# Substitutions in a minibinder against MS1047

The target is the YcgL domain-containing protein MS1047 from Mannheimia succiniciproducens.

Target sequence: MLCAIYKSKKKEGMYLYVAKRDYFDEVPETLKMAFGTPNFVMLFNLLGEKKLVRAENQEVLKHIQEQGFYLQMPPKQESLFEQFKAEQKAKQTKNKTALKVR

Starting binder sequence: SMSPAEAIDRLIDVFSEMQAKGEMRQADRHPRVRRLLAELARALRAAGDDYEAEGEDADEQAARYLLKNQ

Backbone model:
């Protein structure tokens, strides 16, 4: 099954998957406004052997079948930075706790 | 007063949650979505221009972003 993939100019790394080229009838108007002008990237075979990096092919297919589209969100750099900070904090706390539990 | 980028990021967060729950059909009536779009509209009026993220993806770069190398 082929889907059509579009890129947003409003947010890097954000992509919209629809059932066929130029078919956005089932995409909420609020999502269209936030996504901006869709820029066509490619057709992709969800049942083929190539795999998506940030989603599973079958999950994307299920969303398209059930709601008419799939929205792929980018990893936020701020979110990754906050995760990194939390991990470093947890390591420091874990070390202190291990020392005190002697 | 949010910037356009901040409003868009928060909309993405709400859409992500709704998509995971299978609730995207209610997006146009969702109170948080409607409020955030109003904030986006206000931010765009304050900026005076259409907002676009910087950078252009070539088809090859988009393909590498989307697909694993085989």
């Amino acid at each position: 099954m082929l889907c059509a993939i579009y890129k947003s100019k409003k947010k890097e790394g954000m992509y919209l998957y629809v059932a066929k080229r130029d078919y956005f009838d089932e995409v909420p108007e609020t999502l269209k406004m936030a996504f901006g002008t869709p820029n066509f990237v490619m057709l992709f075979n969800l049942l083929g052997e190539k795999k998506l990096v940030r989603a599973e092919n079958q999950e994307v297919l299920k969303h398209i079948q059930e709601q008419g589209f799939y929205l792929q969100m980018p990893p936020k750099q701020e979110s990754l930075f906050e995760q990194f900070k939390a991990e470093q904090k947890a390591k420091q706390t874990k070390n202190k706790t291990a020392l005190k539990v002697r | 007063s949010m910037s356009p980028a901040e409003a868009i990021d928060r909309l993405i967060d709400v859409f992500s949650e709704m998509q995971a729950k299978g609730e995207m059909r209610q997006a146009d009536r969702h109170p948080r979505v409607r409020r955030l779009l109003a904030e986006l509209a206000r931010a765009l009026r304050a900026a005076g221009d259409d907002y676009e993220a910087e950078g252009e993806d070539a088809d090859e770069q988009a393909a590498r972003y989307l697909l694993k190398n085989q």

All structures and changes in binding described here are computed predictions, not laboratory measurements.

## The first helix and the loops

Does Asp9→Trp give the binder better predicted affinity than its parent, the best design so far and here the starting one?

No, far poorer predicted affinity. Asp9, in the binder's first helix, forms a salt bridge with target Lys11, whereas the tryptophan variant cannot be placed reliably on the target. Trading a small, complementary charge for a bulky neutral ring is the likely cause. The parent stays.

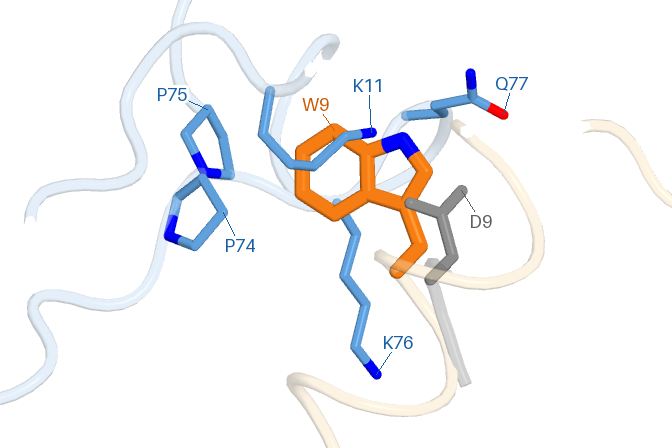
Asp9→Trp near target Lys11, Pro74, Pro75 and Lys76, with the old side chain gray, the new one orange and target residues blue. Only one of the repeated predictions is pictured each time, with dashes for its possible hydrogen bonds; the description keeps to bonds found in a majority of the models.

How does Gln19→Ile rate as a modification to binding?

Harmful, the prediction suggests. In the first helix, Gln19 lies against target His63, Tyr70 and Leu71 and hydrogen-bonds to Gln67 and the Leu71 backbone. Isoleucine keeps only the packing against Leu71, and the binder's Phe15 loses its contact with that residue. The site seems to suit a longer side chain with a polar tip, and Gln19 is retained.

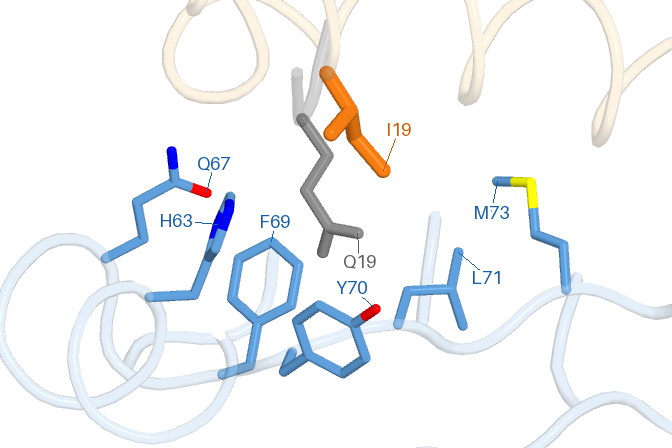
Gln19→Ile among target His63, Gln67, Tyr70 and Leu71.

Is the Tyr51→Glu/Ala53→Val/Asp57→Met variant likely to gain or lose affinity?

Likely neither; predicted affinity holds. All three sit in the loop before the binder's third helix. Glu51 only grazes target Lys10, where tyrosine rested, and Val53 exchanges a backbone hydrogen bond with target Lys9 for packing. Position 57 has no lasting contact either way. New contacts from binder Tyr65 to target Arg54 and Glu78 may compensate. The parent is unchanged.

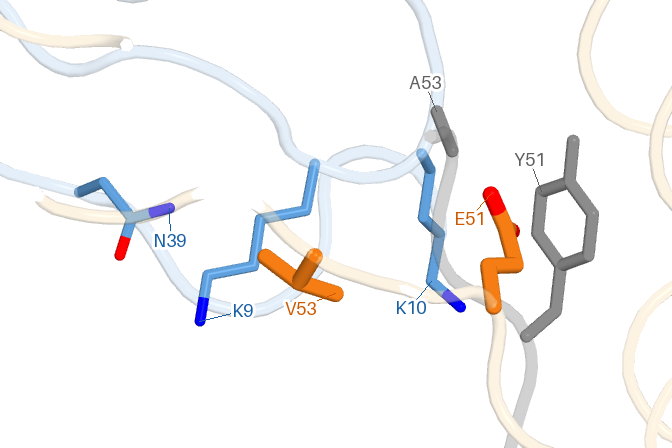
Ala53→Val and Tyr51→Glu near target Lys9, Lys10 and Asn39, with the old binder laid onto the new pose.

Does Gln19→Leu/Asp28→Gly/Leu67→Glu affect how the binder binds?

It seems to: predicted binding weakens greatly, and no dependable complex emerges. The substitutions remove Gln19's hydrogen-bonding amide, strip the side chain from loop residue Asp28 beside target Glu29 and Thr30, and put a charge where third-helix Leu67 meets the target's hydrophobic Met42 and Phe44. Any of these could contribute, and none is kept.

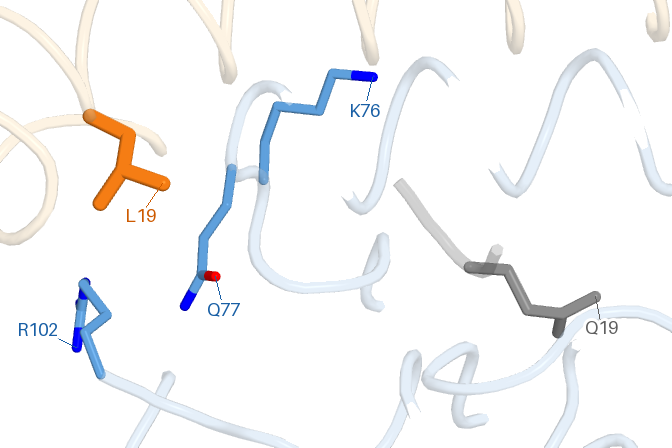
Gln19→Leu with target Lys76, Gln77 and Arg102, the old binder overlaid on the new pose.

## The second helix

After Leu37→Ala, is the binder expected to attach better than before?

Yes, it is predicted to attach better. Leu37, in the second helix, touches target Thr30 and Met33; alanine reaches only Thr30. However, binder Leu40 now settles against target Met33 and Ala34, and Gln19 gains a backbone hydrogen bond to target His63. A smaller side chain may let the helix seat more comfortably. This variant becomes the parent.

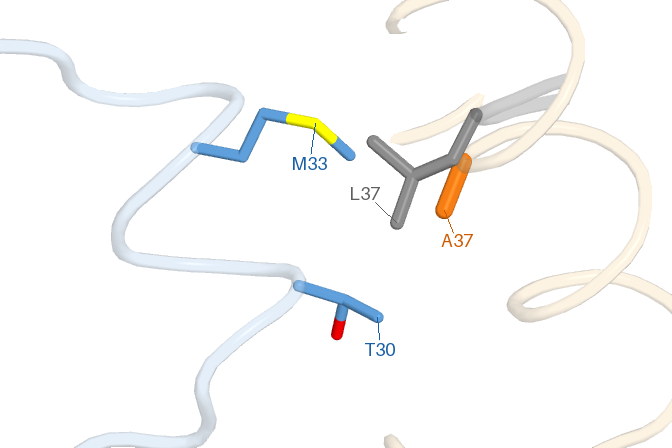
Leu37→Ala beside target Thr30 and Met33.

## The loops and their flanking helices

Does the Glu56→Ser/Ala63→Arg variant bind more tightly than the parent in the prediction?

No, about as tightly. Loop residue Glu56 only skims target Lys7 and Glu12, while serine makes a backbone hydrogen bond to Glu12. In the third helix, Arg63 reaches target Met42, where alanine had no steady partner. Hydrogen bonds lost from binder Gln19 to target Gln67 and from binder Tyr65 to target Arg54 may offset these additions. Neither substitution is carried forward.

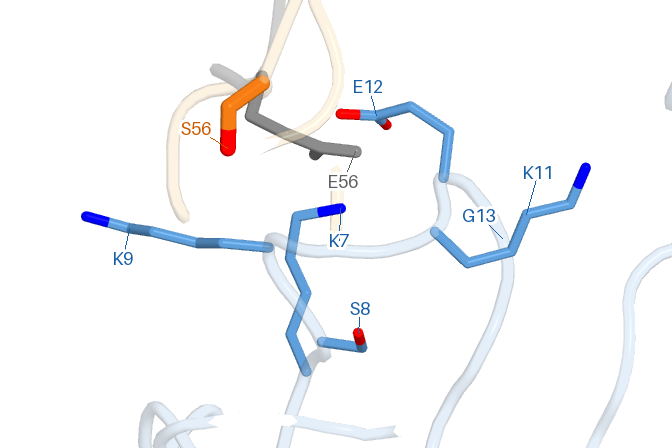
Glu56→Ser near target Lys7, Lys9 and Glu12.

Does Arg25→Lys give the binder better affinity than the parent has?

No, about equal predicted affinity. The binder's loop residue Arg25 forms a salt bridge with target Glu26, bonds to the Glu66 backbone and leans on Gln67. Lysine keeps the charge but scarcely reaches any of them, which suggests these contacts contribute little or are readily replaced. The parent stays.

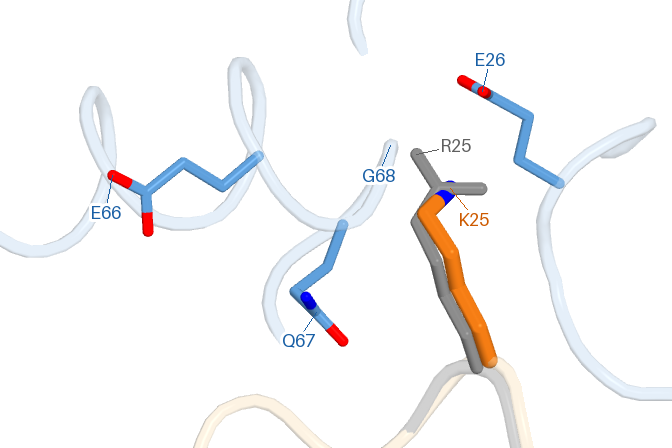
Arg25→Lys near target Glu26, Glu66 and Gln67.

How does Asp28→Tyr rate as a change to binding?

Neutral, most likely, going by the prediction. Binder Asp28 nestles against target Pro28 and Glu29 and hydrogen-bonds to Thr30 and the backbones of Glu29 and Thr30, as aspartate often does at the start of a helix. Tyrosine holds none of these. New contacts elsewhere, including a salt bridge from binder Asp13 to target Lys100, might compensate. The parent keeps Asp28.

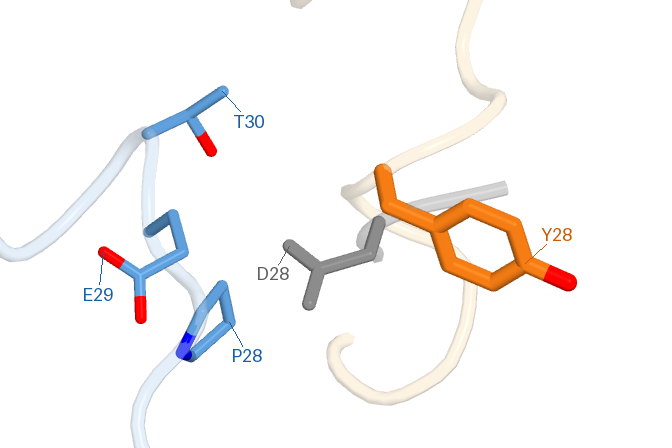
Asp28→Tyr beside target Pro28, Glu29 and Thr30.

Is Glu56→Ser on its own likely to gain or lose affinity?

Likely neither; computed affinity holds. Serine again makes a backbone hydrogen bond to target Glu12, and the binder's neighbouring Asp57 pairs with target Lys7. The same hydrogen bonds to target Gln67 and Arg54 disappear. Matching outcomes with and without Ala63→Arg suggest that the arginine adds little too. The parent stands.

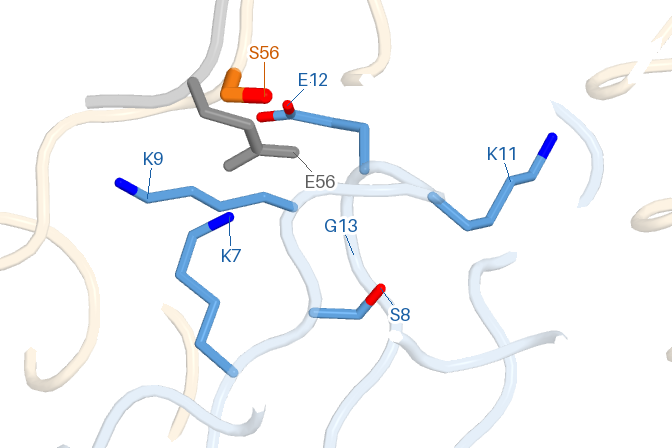
Glu56→Ser alone, with target Lys7, Ser8, Lys9 and Glu12.

Does Asp13→Tyr/Met24→Asn/Glu52→Gln affect binding?

It seems to: modelled binding weakens. In the first helix, position 13 trades a salt bridge with target Lys76 for contact with Phe81 and Phe84. In the loops, Asn24 still meets target Gln67 and Phe69, though with a more polar side chain, and Gln52 touches target Lys9 without the former salt bridge. Lost charge pairing or poorer hydrophobic packing could be responsible; the trial cannot separate them. The set is dropped.

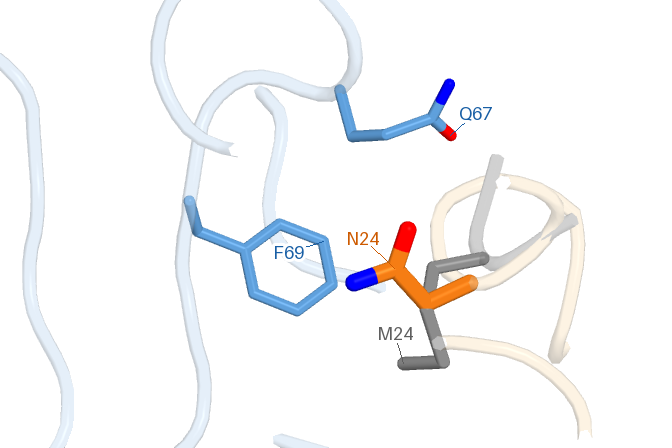
Met24→Asn beside target Gln67 and Phe69, with the old binder superposed on the new pose.

After Ala41→Arg/Tyr51→Glu/Lys68→Gly, does the binder attach better than before?

Yes, slightly better in the prediction. Second-helix Arg41 lies against target Met33, which alanine hardly reached. Glu51 gives up tyrosine's contacts with target Lys10. Near the binder's C-terminus, Gly68 loses a backbone hydrogen bond to target Lys51 and most of the contact with Val53, while binder Leu67 gains target Leu52. No single substitution can be credited from this trial, and all three pass into the new parent.

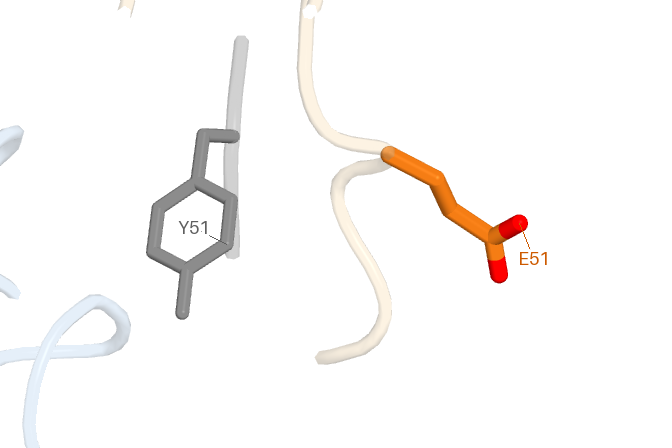
Tyr51→Glu, with the old binder laid onto the new pose and no target residue close enough to draw.

Does the Arg41→Ala/Glu51→Tyr variant bind more tightly than this parent?

Yes, it is predicted to bind slightly more tightly, and it becomes the parent. Ala41 largely lets go of target Met33, while Tyr51 recovers its packing and backbone hydrogen bond with target Lys10. Binder Asp49 and Glu52 also engage target Lys10 and Lys9, respectively.

These reversions leave Lys68→Gly as the only difference from the Leu37→Ala design, so the two small steps together point to a benefit from glycine. Its flexibility may help the neighbouring Leu67 reach target Leu52.

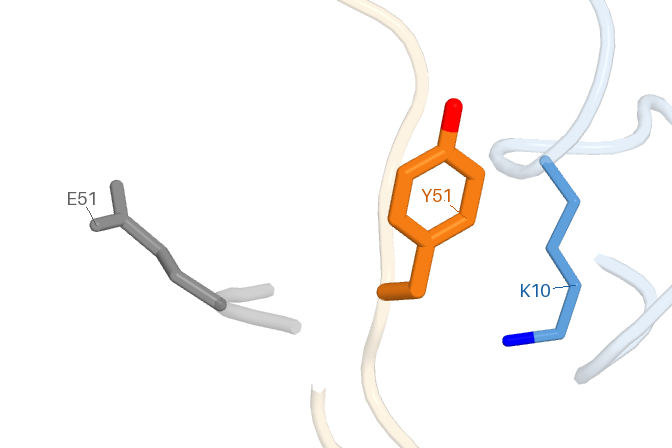
Glu51→Tyr beside target Lys10, with the old binder overlaid on the new pose.

## The third helix and the loop before it

Does Asp50→Glu/Ala62→Ser give the binder better affinity than the parent has?

No, computed affinity is about equal. Loop residue Asp50 only brushes target Lys10, and glutamate finds no steady partner. In the third helix, Ser62 sits against target Tyr15 and Val41 as alanine does, so either small side chain appears to fit. The parent is retained.

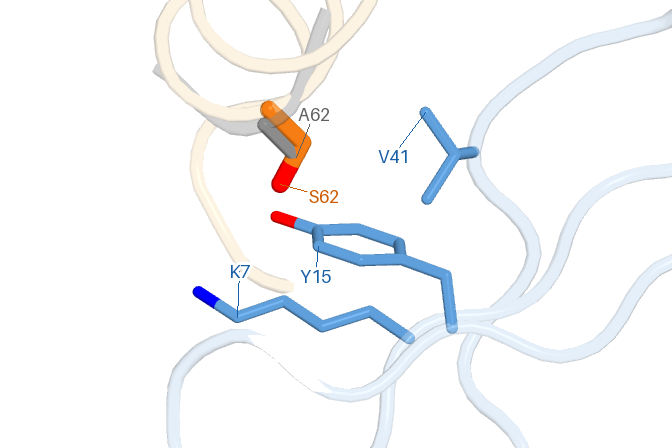
Ala62→Ser near target Lys7, Tyr15 and Val41.

How does Gly55→Arg/Leu67→Trp rate as a modification to binding?

Harmful, according to the prediction. Where the loop's Gly55 hardly meets target Glu12, arginine forms a salt bridge, but it also approaches the target's positive Lys7 and Lys85. Trp67 keeps target Met42 and Phe44 while exchanging Leu52 for Lys50. Charge repulsion, an oversized ring or both may outweigh the new pairing. Neither substitution is kept.

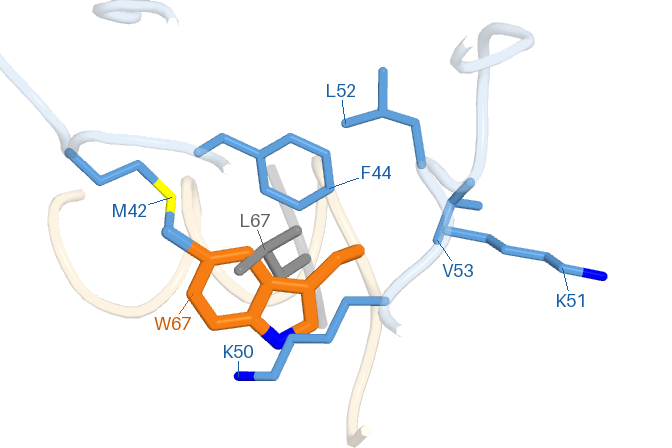
Leu67→Trp among target Met42, Phe44, Lys50 and Leu52.

## Across the three helices

Is the Ile8→Glu/Asp28→His/Ala37→Phe variant likely to gain or lose affinity?

It is predicted to lose a great deal, and its position on the target becomes uncertain. Glutamate replaces a hydrophobic first-helix side chain lying along target Lys10 and Lys11, histidine removes the carboxylate near target Thr30, and phenylalanine adds bulk against that same threonine. Crowding at position 37 would fit alanine's advantage over leucine, but this trial does not isolate it. The parent stays.

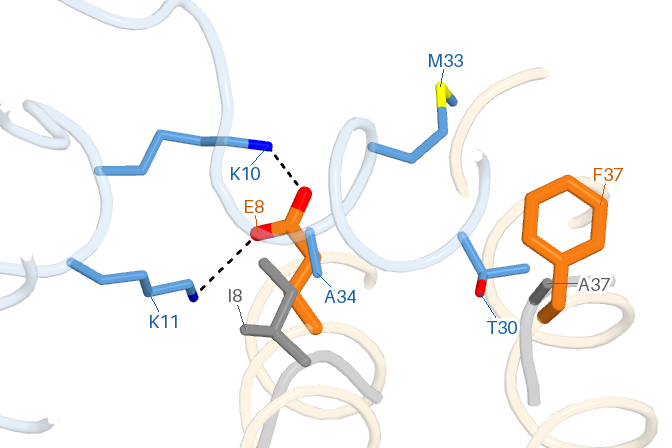
Ile8→Glu and Ala37→Phe with target Lys10, Lys11, Thr30, Met33 and Ala34.

Does Ala7→Leu/Ser16→Ala/Glu56→Pro affect predicted binding?

It doesn't appear to. In the first helix, position 7 makes no lasting target contact in either form, and Ala16 preserves serine's packing against target Met73. In the loop, Pro56 gives up a salt bridge with target Lys7 and contact with Lys9, but also removes a negative charge near target Glu12. Those effects may cancel. The parent is unchanged.

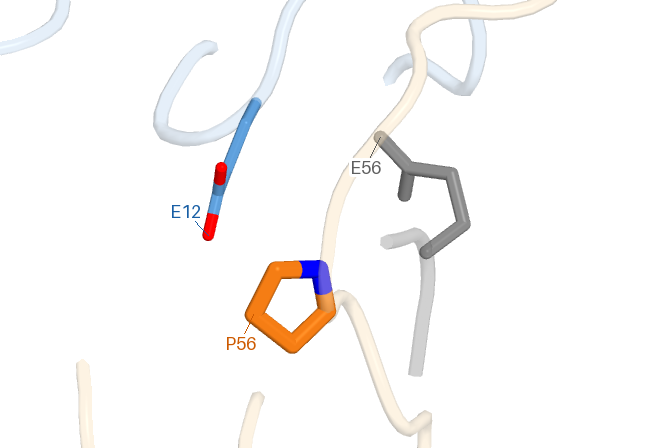
Glu56→Pro near target Glu12, with the old binder superposed on the new pose.

After Tyr65→Asp/Leu67→Ile, does the binder attach better than before?

No, it is expected to attach about as before. In the third helix, Asp65 keeps contact with target Tyr15 and a backbone hydrogen bond to Arg54, but loses packing against Gly13 and Arg54. It adds a hydrogen bond to target Tyr15 while nearing the like-charged Glu12. Ile67 retains target Phe44 but loses Met42 and Leu52. The contacts do not readily explain why this costs so little. The parent stands.

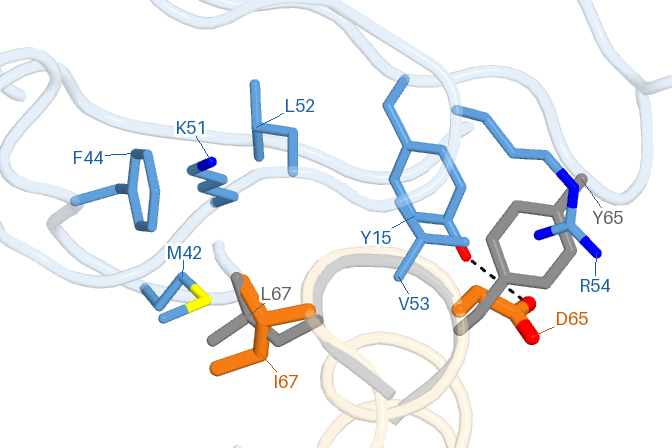
Tyr65→Asp and Leu67→Ile with target Tyr15, Met42, Phe44, Leu52 and Arg54.

## The interface as a whole

The best design overall carries Leu37→Ala/Lys68→Gly. It is predicted to bind far better than the starting design, and its interface is modelled with confidence.

Final binder sequence: SMSPAEAIDRLIDVFSEMQAKGEMRQADRHPRVRRLAAELARALRAAGDDYEAEGEDADEQAARYLLGNQ

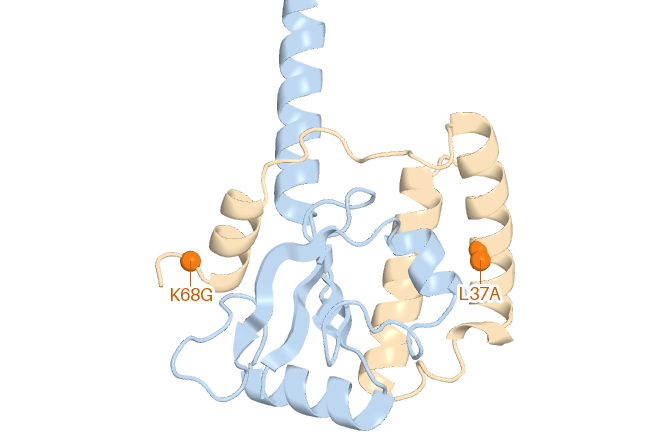
The final complex, with the target pale blue, the binder pale orange and the side chains that differ from the start as orange spheres.

On the binder's first helix, the predictions favor a small acid at position 9, facing target Lys11, and glutamine at 19, reaching target His63, Tyr70 and Leu71. Hydrophobic Ile12 and Phe15 cover target Met14, Met73, Leu31 and Leu71, though neither is varied here. On the second helix, they favor a small residue at 37, with Leu40 meeting target Met33 and Ala34. At the far end, the preferred design sets Leu66 against target Ile5 and Tyr15 and Leu67 against target Met42, Phe44 and Leu52, followed by a flexible glycine.

Binder positions 25, 28 and 56 each tolerate a single substitution, so a well-connected residue is not necessarily an essential one. The clearest things to avoid are tryptophan at 9 and isoleucine at 19. The predictions also disfavor combinations that put a large ring at 37, put glutamate or tryptophan at 67, or remove the acids at 13 and 52, although the individual costs remain unresolved.